Student: What are the two sequences? I have the target, a putative Se/S carrier protein-like domain-containing protein from Eubacteriales: MERNYMIITFSSTHQAIHFERLLLGRFAIEMIPTPRDITASCGLSLKFEKEDLSSILDALKAEDLSGKQLYEYIEEKQIRKMITIGWEDAYATKA

And the starting antibody Fv, numbered sequentially along each chain: VH: EVQLQQSGPELEKPGASVKISCKASGYTADWVIMNWVKQSNGKSLEWIGNILPEVDFTSYNQKFKGRATLTVDKSSSTAYMQLKSLTSEDSAVYYCARSYLGDNGFYYWGQGTTLTVSS VL: DIQMTQSPASLSASVGETVTITCRASKNIFKKLAWYQQKQGKSPQLLVYNAKNLAEGVPSRFSGSGSGTQFSLKINSLQPEDFGSYYCQHLGFTEVTFGGGTKLEIK

The predicted pose of the binder on its target:
Amino acid sequence: MERNYMIITFSSTHQAIHFERLLLGRFAIEMIPTPRDITASCGLSLKFEKEDLSSILDALKAEDLSGKQLYEYIEEKQIRKMITIGWEDAYATKA
Amino acid sequence: EVQLQQSGPELEKPGASVKISCKASGYTADWVIMNWVKQSNGKSLEWIGNILPEVDFTSYNQKFKGRATLTVDKSSSTAYMQLKSLTSEDSAVYYCARSYLGDNGFYYWGQGTTLTVSS
Amino acid sequence: DIQMTQSPASLSASVGETVTITCRASKNIFKKLAWYQQKQGKSPQLLVYNAKNLAEGVPSRFSGSGSGTQFSLKINSLQPEDFGSYYCQHLGFTEVTFGGGTKLEIK
Repeated sequence: MERNYMIITFSSTHQAIHFERLLLGRFAIEMIPTPRDITASCGLSLKFEKEDLSSILDALKAEDLSGKQLYEYIEEKQIRKMITIGWEDAYATKA
Repeated sequence: EVQLQQSGPELEKPGASVKISCKASGYTADWVIMNWVKQSNGKSLEWIGNILPEVDFTSYNQKFKGRATLTVDKSSSTAYMQLKSLTSEDSAVYYCARSYLGDNGFYYWGQGTTLTVSS
Repeated sequence: DIQMTQSPASLSASVGETVTITCRASKNIFKKLAWYQQKQGKSPQLLVYNAKNLAEGVPSRFSGSGSGTQFSLKINSLQPEDFGSYYCQHLGFTEVTFGGGTKLEIK
């Protein structure tokens, strides 16, 4: 069974809390420990389902994305794959 | 098995401060959040705040912000909740309760600490 | 900012009956809802997390349901040990709110 989810990493705890507050009540998000295969300044990350990516990108249009990175995780049967997604590519694909 | 042992009952006067401890024992995991909860009249539950030591983060219910202070001593696995400027409305039972980042339940609760504030 | 409205505030029932307790959130909390049981003189104990998942050791006569803003805890075939108080809870990272509680008493 394939599981596709998204993670946003941050450069500070303050940034992580800001994004959580922005999206809370609007989208199904979860604050999680930053996955160990990602090197990031902040140990907190936001997780959400891939199905919500387009709508979340719309909600983030006016936000400063510097210091933040988007990842996609794809899990198929015992194999886990991580893809780094540039913000420009994410918004271009959305369009 | 995780156990949370809280400090004993407190009797205080209005205007004083109190510091309640919560010592964790047993198996532990990373990314543990300690929560504090007030129970008034044996009925109403109010969240006071939480602390996540891994990222030096605390948050508070607005009602308690400025009066409550949450800390953790990692070497003794003990969390503390300090409440200052006490009034009789702070008379209640106070619980510590553990959750984990990325999880949605308070899986372990302390036995509770009774605070009585009277003149 | 999220408020949890729990009903009923009290409920009388006999052993063997089925009861339902409800909880409404003032905003969409998706599945971030827990249920707790508190017996007289004891600490609360987790019953249900993520709206529908039974905590370890919880009997299958308990079930949680709902998502979004409307949630229920159902107790089938009440047992003597089920009498006590029940609380719903929204659990976020920086925002946690309890419902007002439901006291379940033996009729």

Tutor: The target site spans helix residues Thr13, Ile17, Glu20 and Arg21, a loop from Leu24 to Ile29, strand residues Glu30 to Pro33, and Gly43 and Leu44. All structures and outcomes here come from computation, and none is confirmed by experiment.

Student: What happens with heavy Trp31→Phe, Gly102→Arg and Asp103→Gln, plus light Phe30→Leu?

Tutor: This variant is expected to be a much weaker binder than the starting sequence. Heavy Phe31 loses target Gly43, and heavy Arg102 lacks the glycine's backbone hydrogen bond to target Met31. Light Phe30 covered target Arg26, Phe27 and Ala28, whereas leucine reaches only Ala28. Any of these losses could contribute.

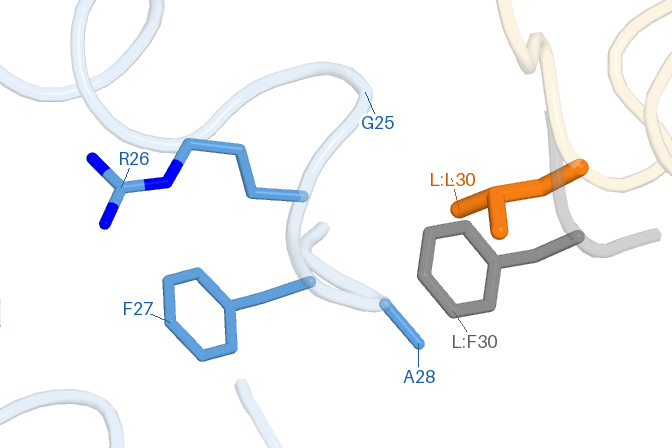
Light Phe30→Leu beside target Gly25 to Ala28, with the old side chain gray, the new one orange and the target blue. These views use one predicted model apiece and draw its polar contacts as dashes; only those that persist from model to model count as bonds in the text.

Student: And heavy Leu101→Met with light Asn28→Ser, Lys32→Met and Glu95→Tyr?

Tutor: We expect a weaker binder. Heavy Met101 keeps leucine's contacts with target Met31, Ile32 and Pro33, and light Tyr95 gains contact with target Arg21 and Leu24. Uncharged light Met32, however, cannot keep the salt bridge to target Glu30, which is one possible cost.

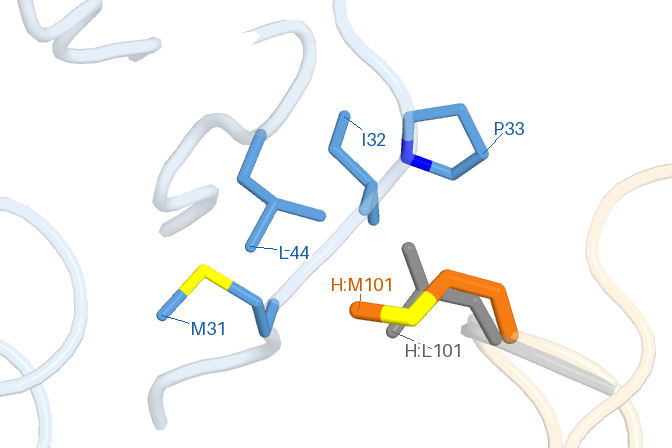
Heavy Leu101→Met near target Met31, Ile32, Pro33 and Leu44.

Student: What about heavy Phe57→Tyr with light Phe93→Leu?

Tutor: Predicted binding is about the same. Heavy Tyr57 still lies against target Thr13 and Ile17. The smaller light Leu93 keeps target Ile17 and Met31 but gives up Glu20 and Leu44, while heavy Trp31 picks up Leu44, perhaps compensating. The parent sequence stays.

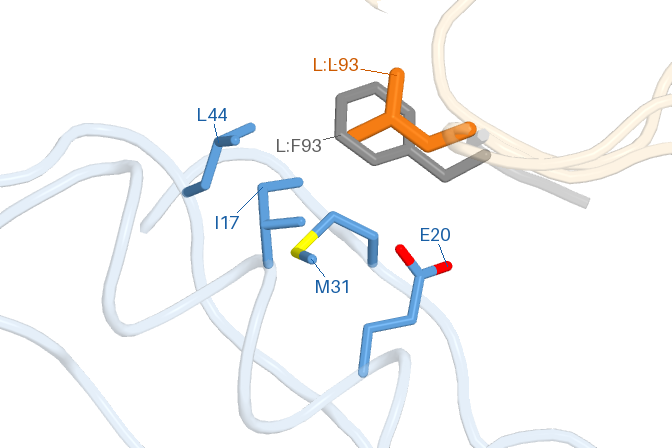
Light Phe93→Leu among target Ile17, Glu20, Met31 and Leu44.

Student: How does heavy Leu52→Ser with light Phe30→Ile fare?

Tutor: A much weaker binder is expected, with no reliable placement on the target. Heavy Leu52 only grazed target Leu44, while light Phe30 spread across the target loop. Losing that ring is a plausible cause, though the serine could matter too.

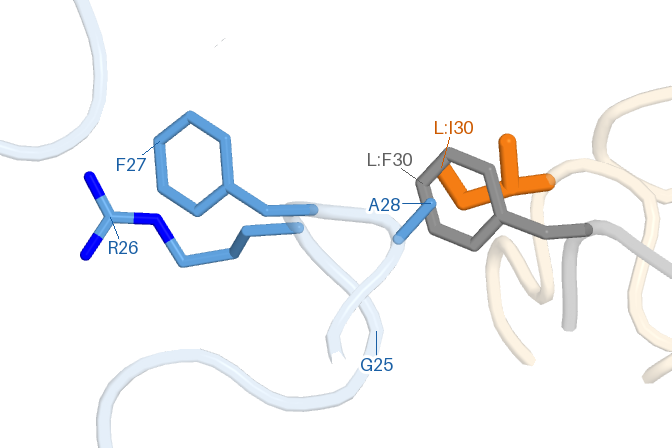
Light Phe30→Ile by target Gly25 to Ala28.

Student: What does heavy Leu101→Gln do alone?

Tutor: It is expected to make a weaker binder. In CDR-H3, leucine rests against target Met31, Ile32 and Pro33, but glutamine retains only Pro33. A polar amide probably suits this nonpolar stretch poorly.

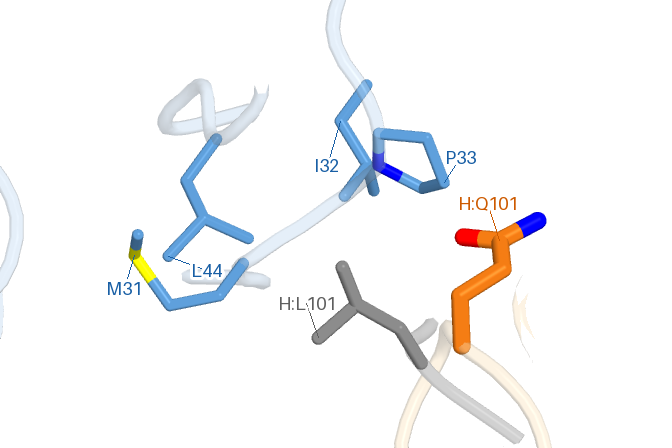
Heavy Leu101→Gln facing target Met31, Ile32, Pro33 and Leu44.

Student: And light Phe30→Trp alone?

Tutor: No real change in binding is predicted. This CDR-L1 tryptophan covers the same target Arg26, Phe27 and Ala28, so either ring seems to serve. The substitution is not kept.

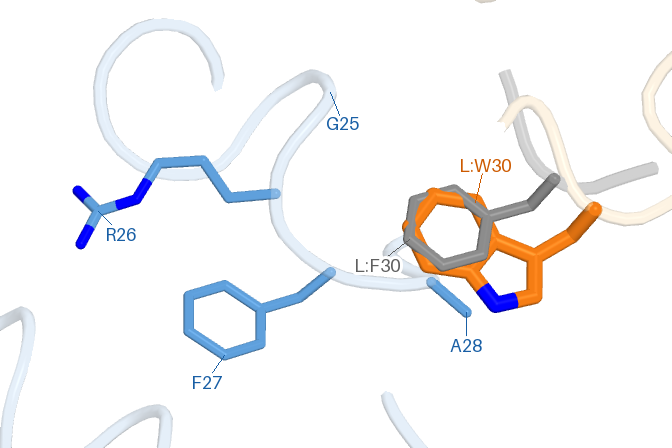
Light Phe30→Trp alongside target Gly25 to Ala28.

Student: Suppose heavy Phe57→Tyr joins light Phe30→Trp, Thr94→Ser and Glu95→Ser.

Tutor: That is expected to be a stronger binder, and it becomes the parent sequence. Light Trp30 extends to target Gly25. Light Ser94 keeps threonine's hydrogen bonds to target Glu20 and Arg21 and adds a backbone one to Arg21. Light Ser95 removes a negative charge at the rim. The gain comes even though heavy Tyr57 loses target Thr13 and light Lys32 loses its salt bridge. No single substitution can take the credit.

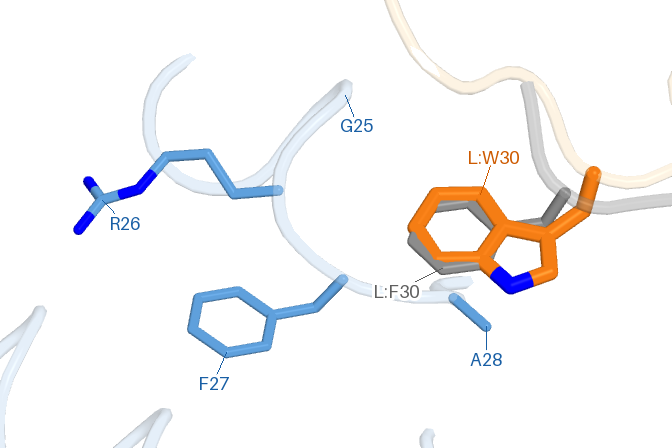
Light Phe30→Trp next to target Gly25 to Ala28.

Student: From there, what about light Asn28→Tyr and Phe93→Leu?

Tutor: Again a stronger binder is expected, and both carry forward. Light Asn28 only brushed target Gly25. Tyrosine forms a backbone-to-backbone hydrogen bond with it and lies along Arg26, Phe27 and Ala28. Light Leu93 trades target Leu44 for Ile17, keeps Met31 and makes a backbone hydrogen bond to Glu20. The added loop coverage may explain the gain, but neither substitution is isolated.

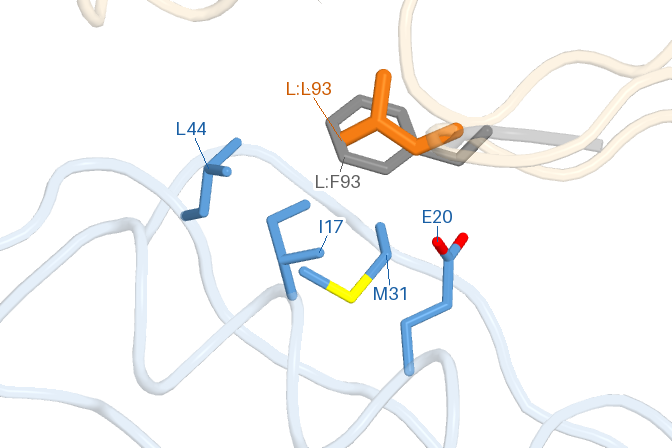
Light Phe93→Leu with target Ile17, Glu20, Met31 and Leu44.

Student: What follows from light Leu93→Ser?

Tutor: The variant is expected to be a far weaker binder, and its docking is uncertain. Leucine in CDR-L3 met target Ile17 and Met31. Serine is probably too small and polar to cover those hydrophobic side chains.

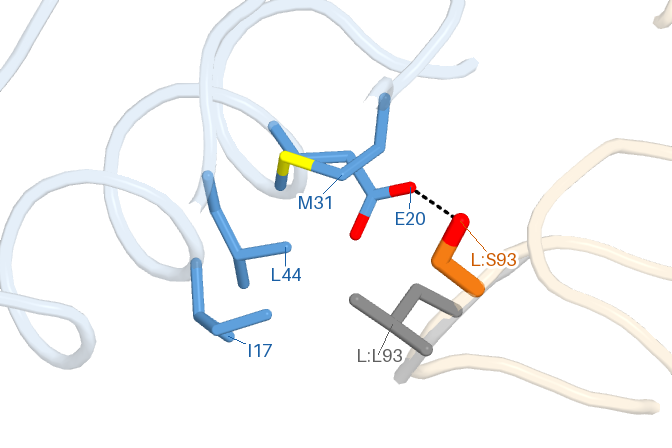
Light Leu93→Ser near target Ile17, Glu20, Met31 and Leu44.

Student: And heavy Trp31→Leu and Leu101→Asn with light Tyr28→Leu and Leu93→Met?

Tutor: We expect a much weaker binder, and no dependable complex emerges. Two rings go, one from target Pro33 and Gly43 and one from the target loop. Polar heavy Asn101 echoes the earlier glutamine, but the blame cannot be apportioned.

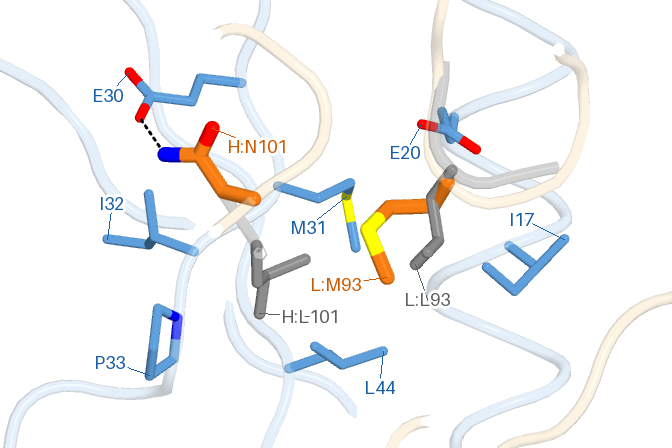
Light Leu93→Met and heavy Leu101→Asn, with target Ile17, Glu20, Met31, Pro33 and Leu44.

Student: What about light Gly92→Ser?

Tutor: A stronger binder is expected, making this the new parent sequence. Glycine hardly reached target Glu20 and Leu24, while serine settles against Leu24. Heavy Asn104 also gains a hydrogen bond to target Glu30, although light Leu93 loses its Met31 contact and Glu20 bond. The small side chain may fill a gap or steady CDR-L3.

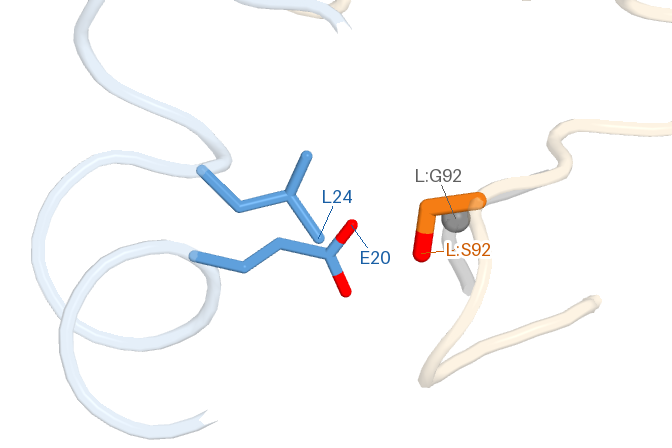
Light Gly92→Ser beside target Glu20 and Leu24.

Student: How about heavy Leu101→Phe with light Tyr28→Met, Lys32→Gly and Leu93→Lys?

Tutor: This is expected to be a far weaker binder, with no trustworthy binding geometry. Light Lys93 brings charge where leucine met target Ile17 and Leu44. Light Gly32 cannot form the salt bridge to target Glu30, which is present again in the parent sequence. These are plausible costs, but the other two substitutions may contribute.

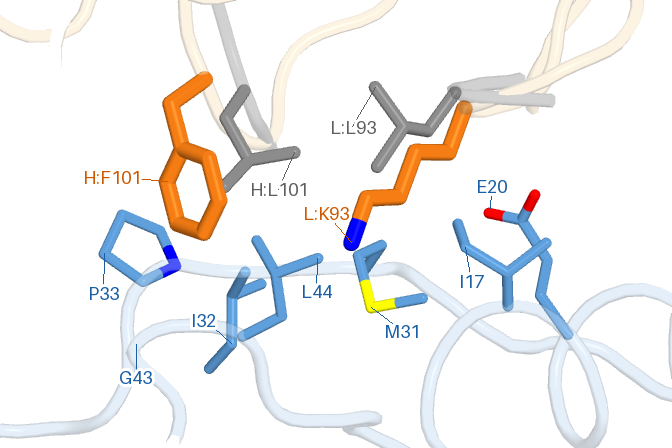
Heavy Leu101→Phe and light Leu93→Lys, overlaid on the parent sequence's pose, near target Ile17, Met31, Pro33 and Leu44.

Student: And heavy Leu101→Lys alone?

Tutor: We expect a much weaker binder, and the model cannot place it with confidence. Burying a charge against target Met31, Ile32 and Pro33 is likely to cost more than the neutral glutamine did.

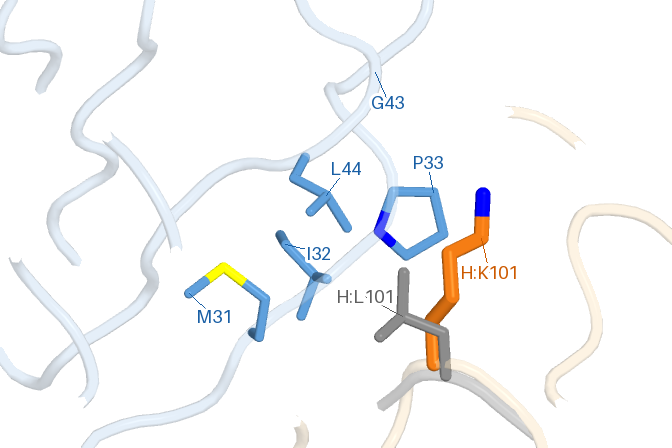
Heavy Leu101→Lys by target Met31, Ile32, Pro33, Gly43 and Leu44.

Student: What does heavy Gly105→Pro do?

Tutor: It is expected to give a much weaker binder. Neither residue makes lasting contact with the target, but proline restricts the backbone and may reshape CDR-H3. Heavy Asn104 loses its bond to target Glu30, heavy Asp103 approaches the like-charged target Glu20, and light Tyr28 loses its bond to target Gly25.

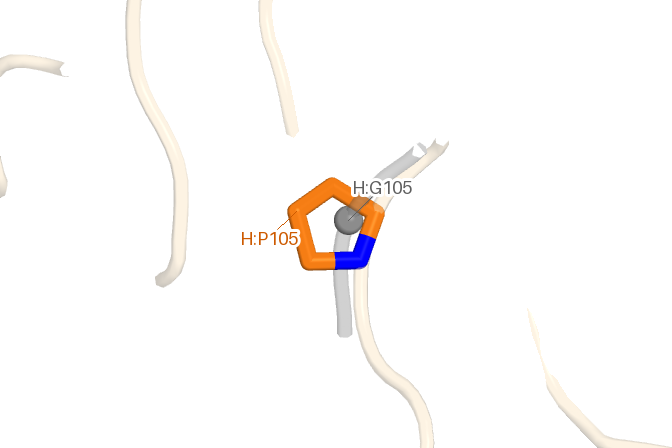
Heavy Gly105→Pro, with no target residue near enough to draw.

Student: And light Lys31→Ile?

Tutor: Predicted binding is essentially unchanged, so the parent sequence stays. Neither side chain engages the target consistently, and the contacts that shift nearby seem to balance out.

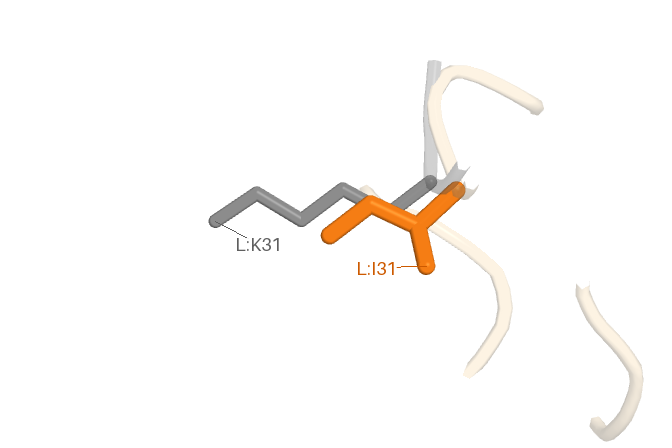
Light Lys31→Ile, with no target residue within drawing range.

Student: Which design comes out best?

Tutor: The one carrying heavy Tyr57 and light Tyr28, Trp30, Ser92, Leu93, Ser94 and Ser95. It is expected to be a much stronger binder than the starting sequence, and its interface is confidently predicted: VH: EVQLQQSGPELEKPGASVKISCKASGYTADWVIMNWVKQSNGKSLEWIGNILPEVDYTSYNQKFKGRATLTVDKSSSTAYMQLKSLTSEDSAVYYCARSYLGDNGFYYWGQGTTLTVSS VL: DIQMTQSPASLSASVGETVTITCRASKYIWKKLAWYQQKQGKSPQLLVYNAKNLAEGVPSRFSGSGSGTQFSLKINSLQPEDFGSYYCQHLSLSSVTFGGGTKLEIK

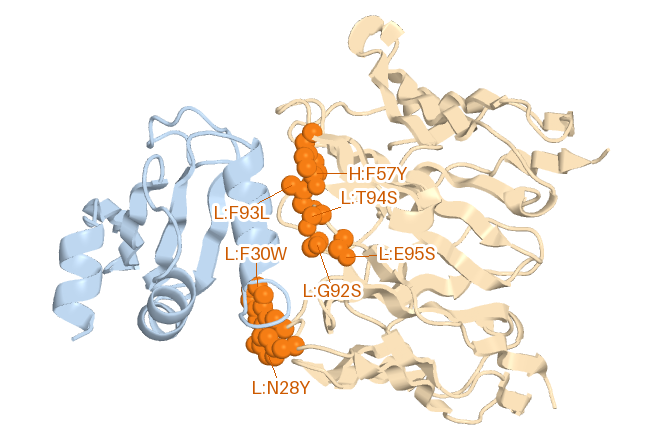
The final complex, with the target pale blue, the binder pale orange and the changed side chains as orange spheres.

Student: So what does this target want from a binder?

Tutor: The predictions favor hydrophobic side chains in two places: leucine at heavy 101 against target Met31 to Pro33, and leucine or phenylalanine at light 93 near target Ile17. Serine at light 92 helps beside target Leu24.

With less direct evidence, they favor aromatics at light 28 and 30 along the target loop, at heavy 31 over target Pro33, and at heavy 57 by target Thr13 and Ile17. Light Ser94 supplies hydrogen bonds to target Glu20, and heavy Gly102 a backbone bond to target Met31. Light Lys32 and heavy Asn104 pair with target Glu30, though that salt bridge comes and goes.

They disfavor polar or charged side chains at heavy 101 and light 93, and proline at heavy 105, even though that position makes no steady contact with the target.